# Designing a minibinder for a Planctomycetia aspartate/glutamate/uridylate kinase domain-containing protein

Target sequence: MIVVKVGGSLFDHPQLGPGLRAYLASLAPEKLLLVPGGGDVVEAIRKLDAIHSLGEEVCHWLALQGMAVAGEFLKQLISLHCPEIATCGLDLEGLPHSWNVTSDSIAARIAVIHKAERLVLLKSVDVPAGTSWATAATNGWVDPHFPAVVEGSAFAIEVVNFRRLLDELIIRAGEQDTRQ

Starting binder: SMAKAFLKRLLQNLLRSGAFDEIKLYKIDKNGNKTEVDIEEEIEFDDDYSYYLIAEGGDKTLEVEVKR

Backbone model:
């Protein structure tokens, strides 16, 4: 199994749908589980917390709702042959209810629980080869809790600047579409 | 480049899966001239070329171009 986290910063890229379909095809025949990033919905929740002092417990549950909305968006965008997307049961044992935990840590925890062979983070940033997870967290390339989740893990971890990949590609896919 | 490595992996998986009836790869020089690449041999991607993959079968097509 490969756990693939789709970073919320990718959601505004016009080639995300066809690009993601082609990328997931490049991982075949491995079993896939997608994890949605929170994107702008989670940033809106942070702003409301700053205004109303909602607290980290309330914000944790609101952020999980935001990830569920993002998951439905990705399901509609990928459409045909969409792999399973994690949209419920995201309140995982072993993760603190904290702003230090985002979809990166959630995806990593899912990979631990499912004994995945590989975790792929599709993001909009470059992480240089050989960068420690502690350094990546300090630089904001992964969330602050991510290094603790992956410590001692047996699975391979890849961070892909997927925005740059999509910018380097021109992708067209034609099918007999009968869904409408 | 990352895009060329991705294209190589995609090609290998499309060939293995048999999802398409015909798969072709072209390299494109700076003047726009296309030359078909032999996909049955080991492919060495050249940074001086762009690459164009086309896969066709039944009622579906997939076209992926890697920019220079």

Every structure and outcome here is a model-based prediction, untested by experiment.

## Leucine in place of Arg9, glutamine in place of Glu63

The binder's helical Arg9 hydrogen-bonds to the target's Ser26 and lies near the target's like-charged Arg118. Binder Glu63, in the fourth strand, pairs backbones with target Arg172. Does binding get worse or better with this variant?

Result: Much worse, most likely. No reliable binding position emerges. Leucine cannot make arginine's hydrogen bond, though either change could be responsible.

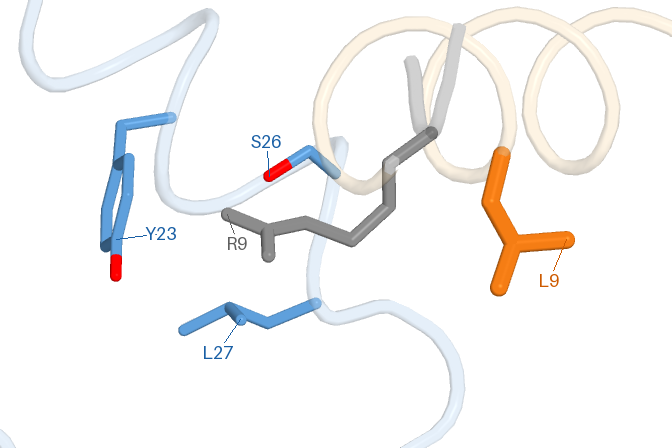
Leucine (orange) in place of Arg9 (gray), overlaid on the earlier pose, near target Tyr23, Ser26 and Leu27 (blue). Only one of the repeated predictions is pictured each time, with dashes for its possible hydrogen bonds; the discussion ignores those that don't recur across predictions.

## Histidine in place of Leu10, tyrosine in place of Thr61

Helical Leu10 rests against the target's Ser26, while strand residue Thr61 hydrogen-bonds to the target's Gly174 backbone. True or false: this variant would outperform the parent sequence, the best design so far.

Result: False, it is predicted to underperform, and its placement is uncertain. Both positions may be too confined for rings.

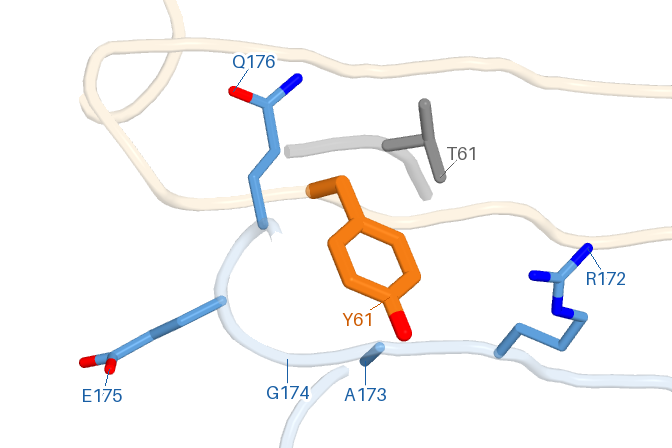
Tyrosine in place of Thr61, beside target Arg172 through Gln176.

## Arginine in place of Lys60, histidine in place of Lys67

Strand residue Lys60 grazes the target's Gly174 and Glu175. Loop residue Lys67 hydrogen-bonds to the backbones of target Asp167 and Glu168 and touches Ile170. How do these changes alter the interaction?

Result: The predicted interaction is diminished. Arg60 remains peripheral, and His67 keeps only the Ile170 contact. That acidic stretch of the target may prefer lysine's reach and charge.

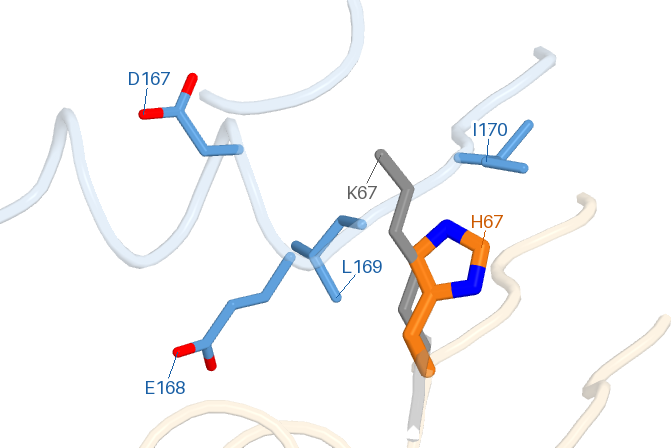
Histidine in place of Lys67, beside target Asp167 through Ile170.

## Serine in place of Ala3, methionine in place of Arg16

In the binder's helix, Ala3 sits against target Glu168, and Arg16 hydrogen-bonds to target Ala28's backbone. Does this pair raise, lower or preserve binding?

Result: It lowers predicted binding. Ser3 gains a hydrogen bond to Glu168, but Met16 has no lasting contact. An added hydrogen bond does not guarantee a better design.

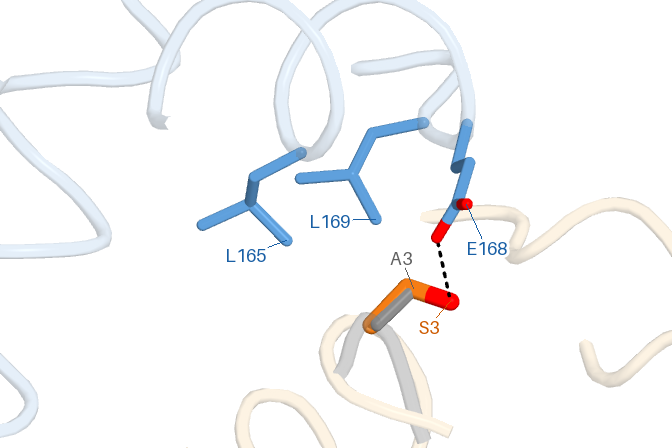
Serine in place of Ala3, near target Leu165, Glu168 and Leu169.

## Threonine in place of Asn13, glycine in place of Lys67

Helical Asn13 hydrogen-bonds to the target's Ser26 backbone, and Lys67 holds the target's Asp167 and Glu168. What do these changes do to the strength of the complex?

Result: They are predicted to weaken it greatly, leaving no dependable pose. Threonine may be too short for asparagine's bond, and glycine gives up lysine's packing.

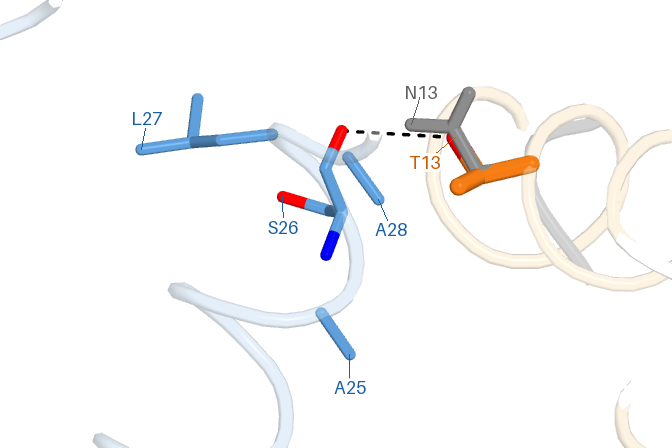
Threonine in place of Asn13, near target Ala25 through Ala28.

## Glutamine in place of Arg9, tyrosine in place of Glu65

Arg9 bonds to the target's Ser26, while strand residue Glu65 pairs backbones with target Ile170 and leans on it. Is binding worse or better here?

Result: Worse, most likely. Tyr65 keeps glutamate's contacts, but Gln9 only brushes target Ser26 and Leu27. The lost bond may contribute.

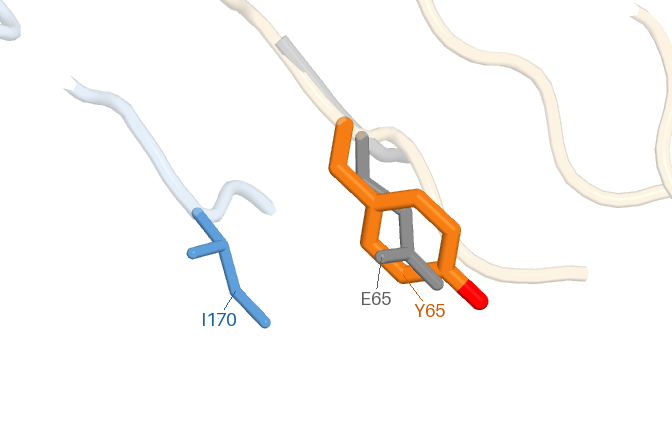
Tyrosine in place of Glu65, beside target Ile170.

## Threonine in place of Ser17, arginine in place of Glu65

Helical Ser17 has no persistent contact, and Glu65 lies against the target's Ile170. True or false: this variant would beat the parent sequence.

Result: True, by a wide predicted margin, and it becomes the parent sequence. Thr17 skims target Ala28 and Pro29, and Arg65 retains the Ile170 contacts. Binder Ala3, Asn13 and Leu62 gain contacts with target Leu169, Ala28 and Ala173, respectively, while Arg9 loses its Ser26 bond. Positive charge may suit a target strand preceded by Asp167 and Glu168, but no salt bridge appears, and neither change is tested alone.

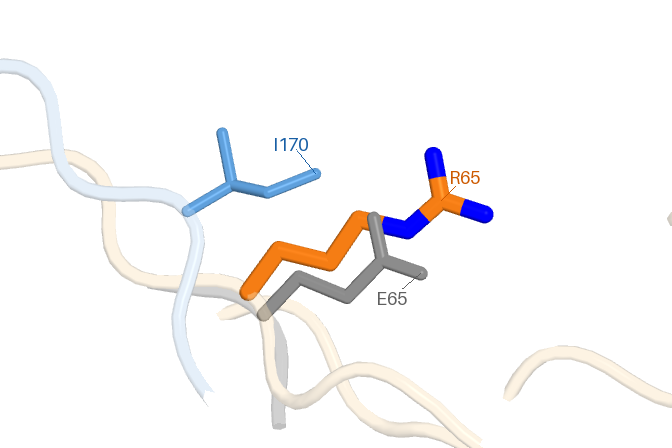
Arginine in place of Glu65, beside target Ile170.

## Phenylalanine in place of both Leu10 and Arg65

Leu10 now nestles against the target's Ala25 and Ser26, and Arg65 against its Ile170. How does the interaction respond?

Result: The computed interaction is greatly diminished, with no settled pose. Crowding at position 10 or lost charge at 65 could explain it.

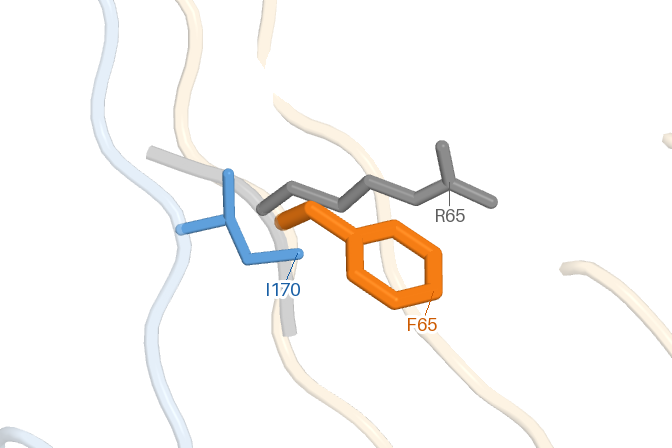
Phenylalanine in place of Arg65, beside target Ile170.

## Tyrosine in place of Leu10, methionine in place of Thr61

Leu10 touches the target's Ala25 and Ser26, and Thr61 bonds to target Gly174 through both backbone and side chain. Is binding raised, lowered or preserved?

Result: It is lowered sharply in the model. Tyr10 meets target Ala22 instead, and Met61 keeps only the backbone pairing. Binder Asn13 and Arg16 lose their bonds to target Ala28, suggesting a displaced helix.

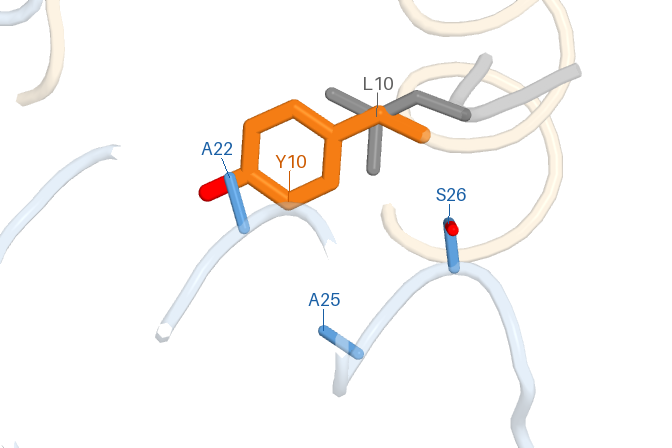
Tyrosine in place of Leu10, near target Ala22, Ala25 and Ser26.

## Serine in place of Ala3, leucine in place of Arg9

Ala3 fits against the target's Glu168 and Leu169, whereas Arg9 now only grazes its Tyr23 and Ser26. What happens to the strength of the complex?

Result: It is expected to fall steeply, and no clear pose emerges. Serine may suit Leu169 poorly, while Arg9's faint contacts explain little.

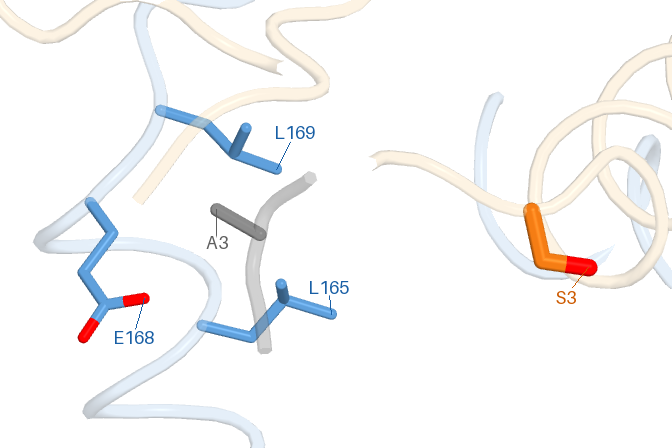
Serine in place of Ala3, overlaid on the earlier pose, near target Leu165, Glu168 and Leu169.

## Isoleucine in place of Thr61, valine in place of Arg65

Thr61 and Arg65 pair with the target's strand at Gly174 and Ile170. Does binding get worse or better with these branched, nonpolar replacements?

Result: Much worse, most likely. Both backbone pairings survive, but threonine's side-chain bond disappears, and binder Ala3 and Val64 lose touch with target Leu169. The hydroxyl, the charge or both may matter.

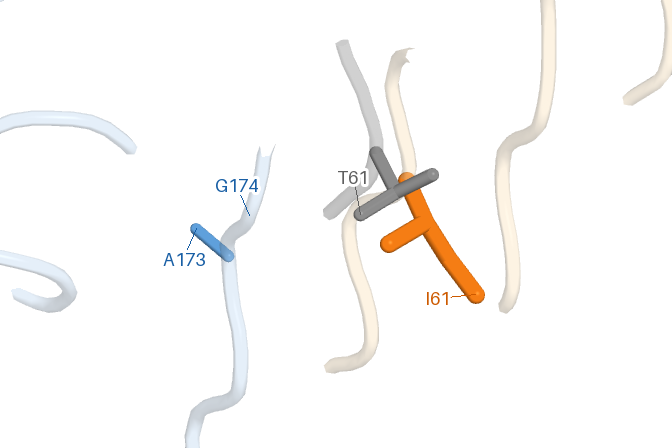
Isoleucine in place of Thr61, near target Ala173 and Gly174.

## Leucine in place of Phe6, valine in place of Leu14

Helical Phe6 sits among the target's Ala22, Tyr23, Leu165 and Leu169, while Leu14 hardly reaches its Ala25. True or false: this variant would outperform the parent sequence.

Result: False, it is predicted to fall far behind, without a reliable pose. Leucine may underfill that hydrophobic patch, and valine may destabilize the helix.

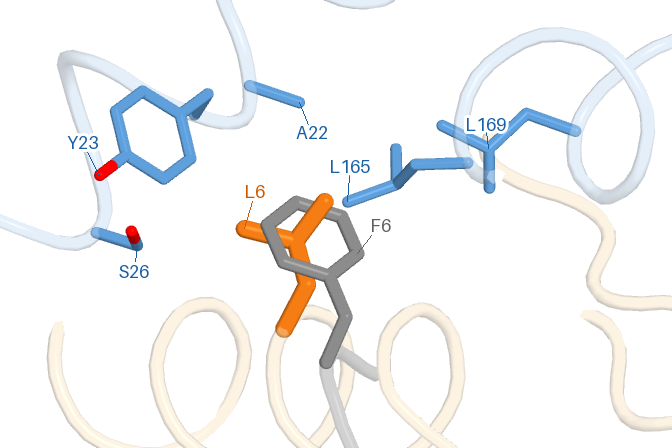
Leucine in place of Phe6, among target Ala22, Tyr23, Ser26, Leu165 and Leu169.

## Glutamate in place of Ala5, glutamine in place of Ala19

Neither helical Ala5 nor loop residue Ala19 touches the target consistently. How do these changes alter the interaction?

Result: The predicted interaction is enhanced, and this variant becomes the parent sequence. Glu5 stays clear of the target, but Gln19 touches target Ala25 and hydrogen-bonds to its backbone. Binder Phe6 regains contact with target Ser26, while Leu62 leaves target Ala173. Glutamine's long, polar side chain plausibly adds an anchor, though Glu5 could help indirectly.

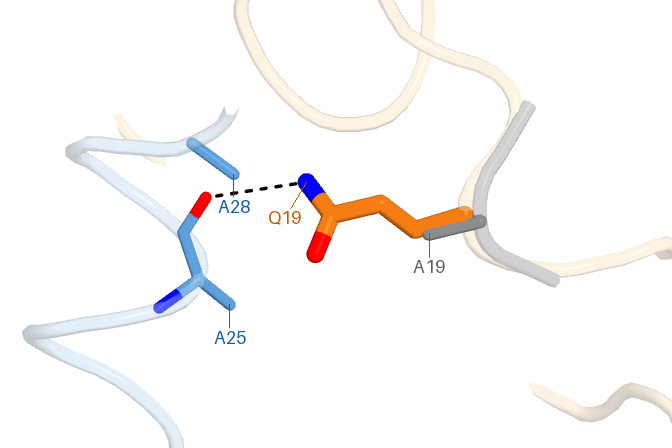
Glutamine in place of Ala19, near target Ala25 and Ala28.

## Isoleucine in place of both Leu10 and Gln19

Both binder residues contact the target's Ala25, and Leu10 also meets its Ser26. Does this pair raise, lower or preserve binding?

Result: It lowers predicted binding greatly. Ile10 shifts to target Ala22, Ile19 loses contact, and binder Ala3 and Phe6 shed contacts too. Isoleucine cannot supply glutamine's hydrogen bond, and its branching may fit position 10 poorly.

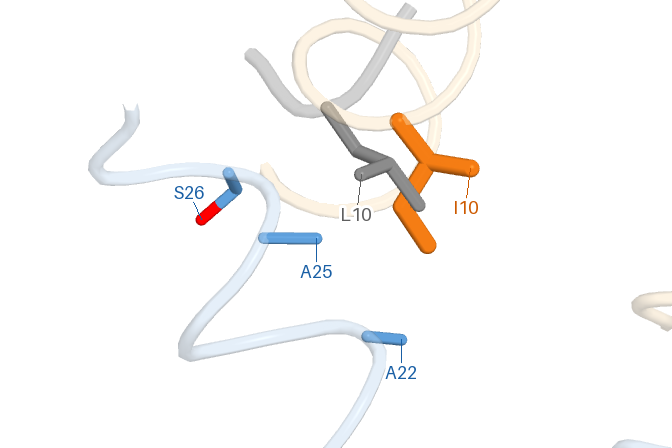
Isoleucine in place of Leu10, near target Ala22, Ala25 and Ser26.

## Asparagine in place of Phe6, glutamate in place of Asp59

Phe6 fills the target's hydrophobic patch. Loop residue Asp59 touches target Leu80 and pairs backbones with Gln176. What does this variant do to the complex?

Result: It weakens the modelled complex severely, leaving the binder's position unresolved. Small, polar asparagine probably cannot replace the ring, though Glu59 may contribute.

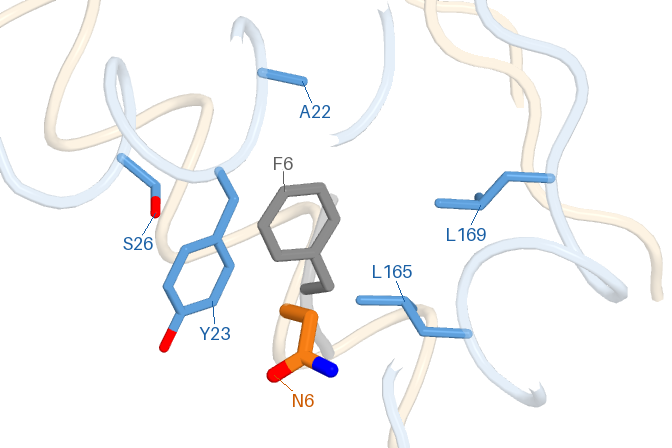
Asparagine in place of Phe6, overlaid on the earlier pose, among target Ala22, Tyr23, Ser26, Leu165 and Leu169.

## Isoleucine in place of Leu14, arginine in place of Lys60

Leu14 brushes the target's Ala25, and Lys60 lightly touches several target residues, including His81 and Glu175. Does binding get worse or better?

Result: Most likely neither, so the parent sequence stays. Ile14 still skims Ala25, and Arg60 settles against His81. These peripheral positions seem to tolerate similar side chains.

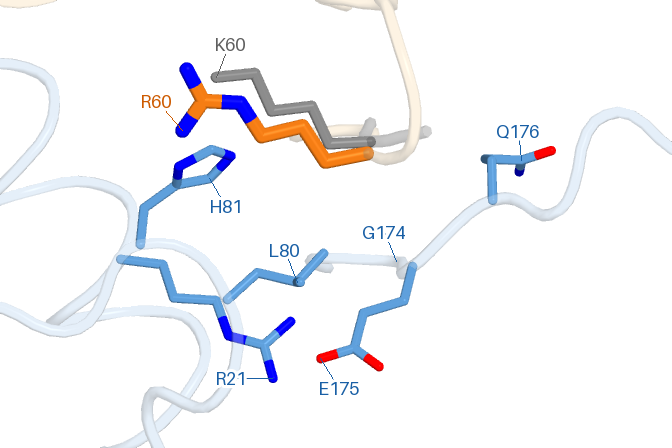
Arginine in place of Lys60, near target Arg21, Leu80, His81 and Glu175.

## Lysine in place of Leu10, leucine in place of Arg16

Leu10 lies against the target's Ala25 and Ser26, while Arg16 now only grazes its Ala28. True or false: this variant would outperform the parent sequence.

Result: False, it is expected to do far worse and finds no convincing pose. Lysine may bury a charge where leucine fits snugly.

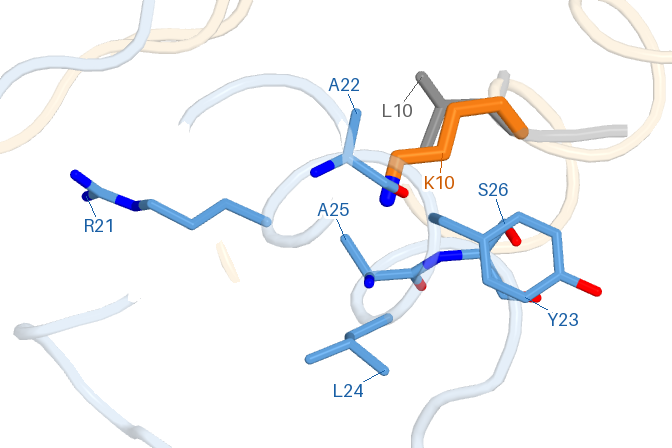
Lysine in place of Leu10, overlaid on the earlier pose, near target Arg21 through Ser26.

## The final design and what the target wants

The best design carries Glu5, Thr17, Gln19 and Arg65. Its modelled interface is confident, and it is predicted to bind far better than the starting binder.

Final sequence: SMAKEFLKRLLQNLLRTGQFDEIKLYKIDKNGNKTEVDIEEEIEFDDDYSYYLIAEGGDKTLEVRVKR

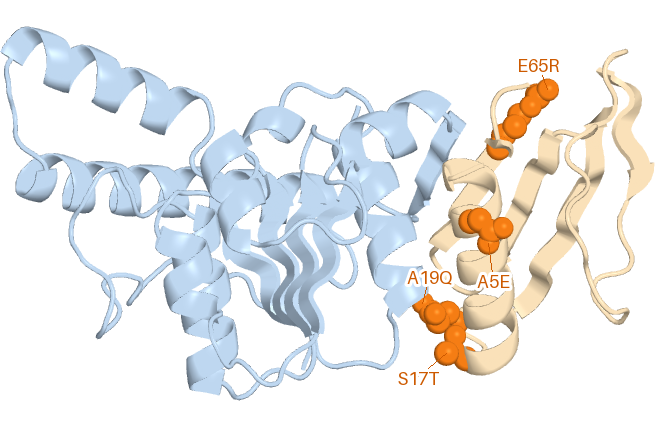
The final complex, with the target pale blue, the binder pale orange and changed side chains as orange spheres.

The predictions favor a binder that pairs a strand with the target's Glu168 to Gln176 while laying a helix across its Ala22 to Ala28, Leu165 and Leu169. On the helix, they favor small Ala3, aromatic Phe6 and nonpolar Leu10, with the amides of Asn13 and loop residue Gln19 reaching the target's backbone. Along the strand, they favor Thr61's hydroxyl, hydrophobic Val64 and Val66 against target Leu169 and Ile171, and long, positive side chains at 65 and 67.

Because changes come in pairs, individual preferences remain inferences. The predictions argue against shrinking Phe6, putting rings, charge or isoleucine at position 10, replacing Arg9 or Arg16, and trading the polar anchors for nonpolar side chains.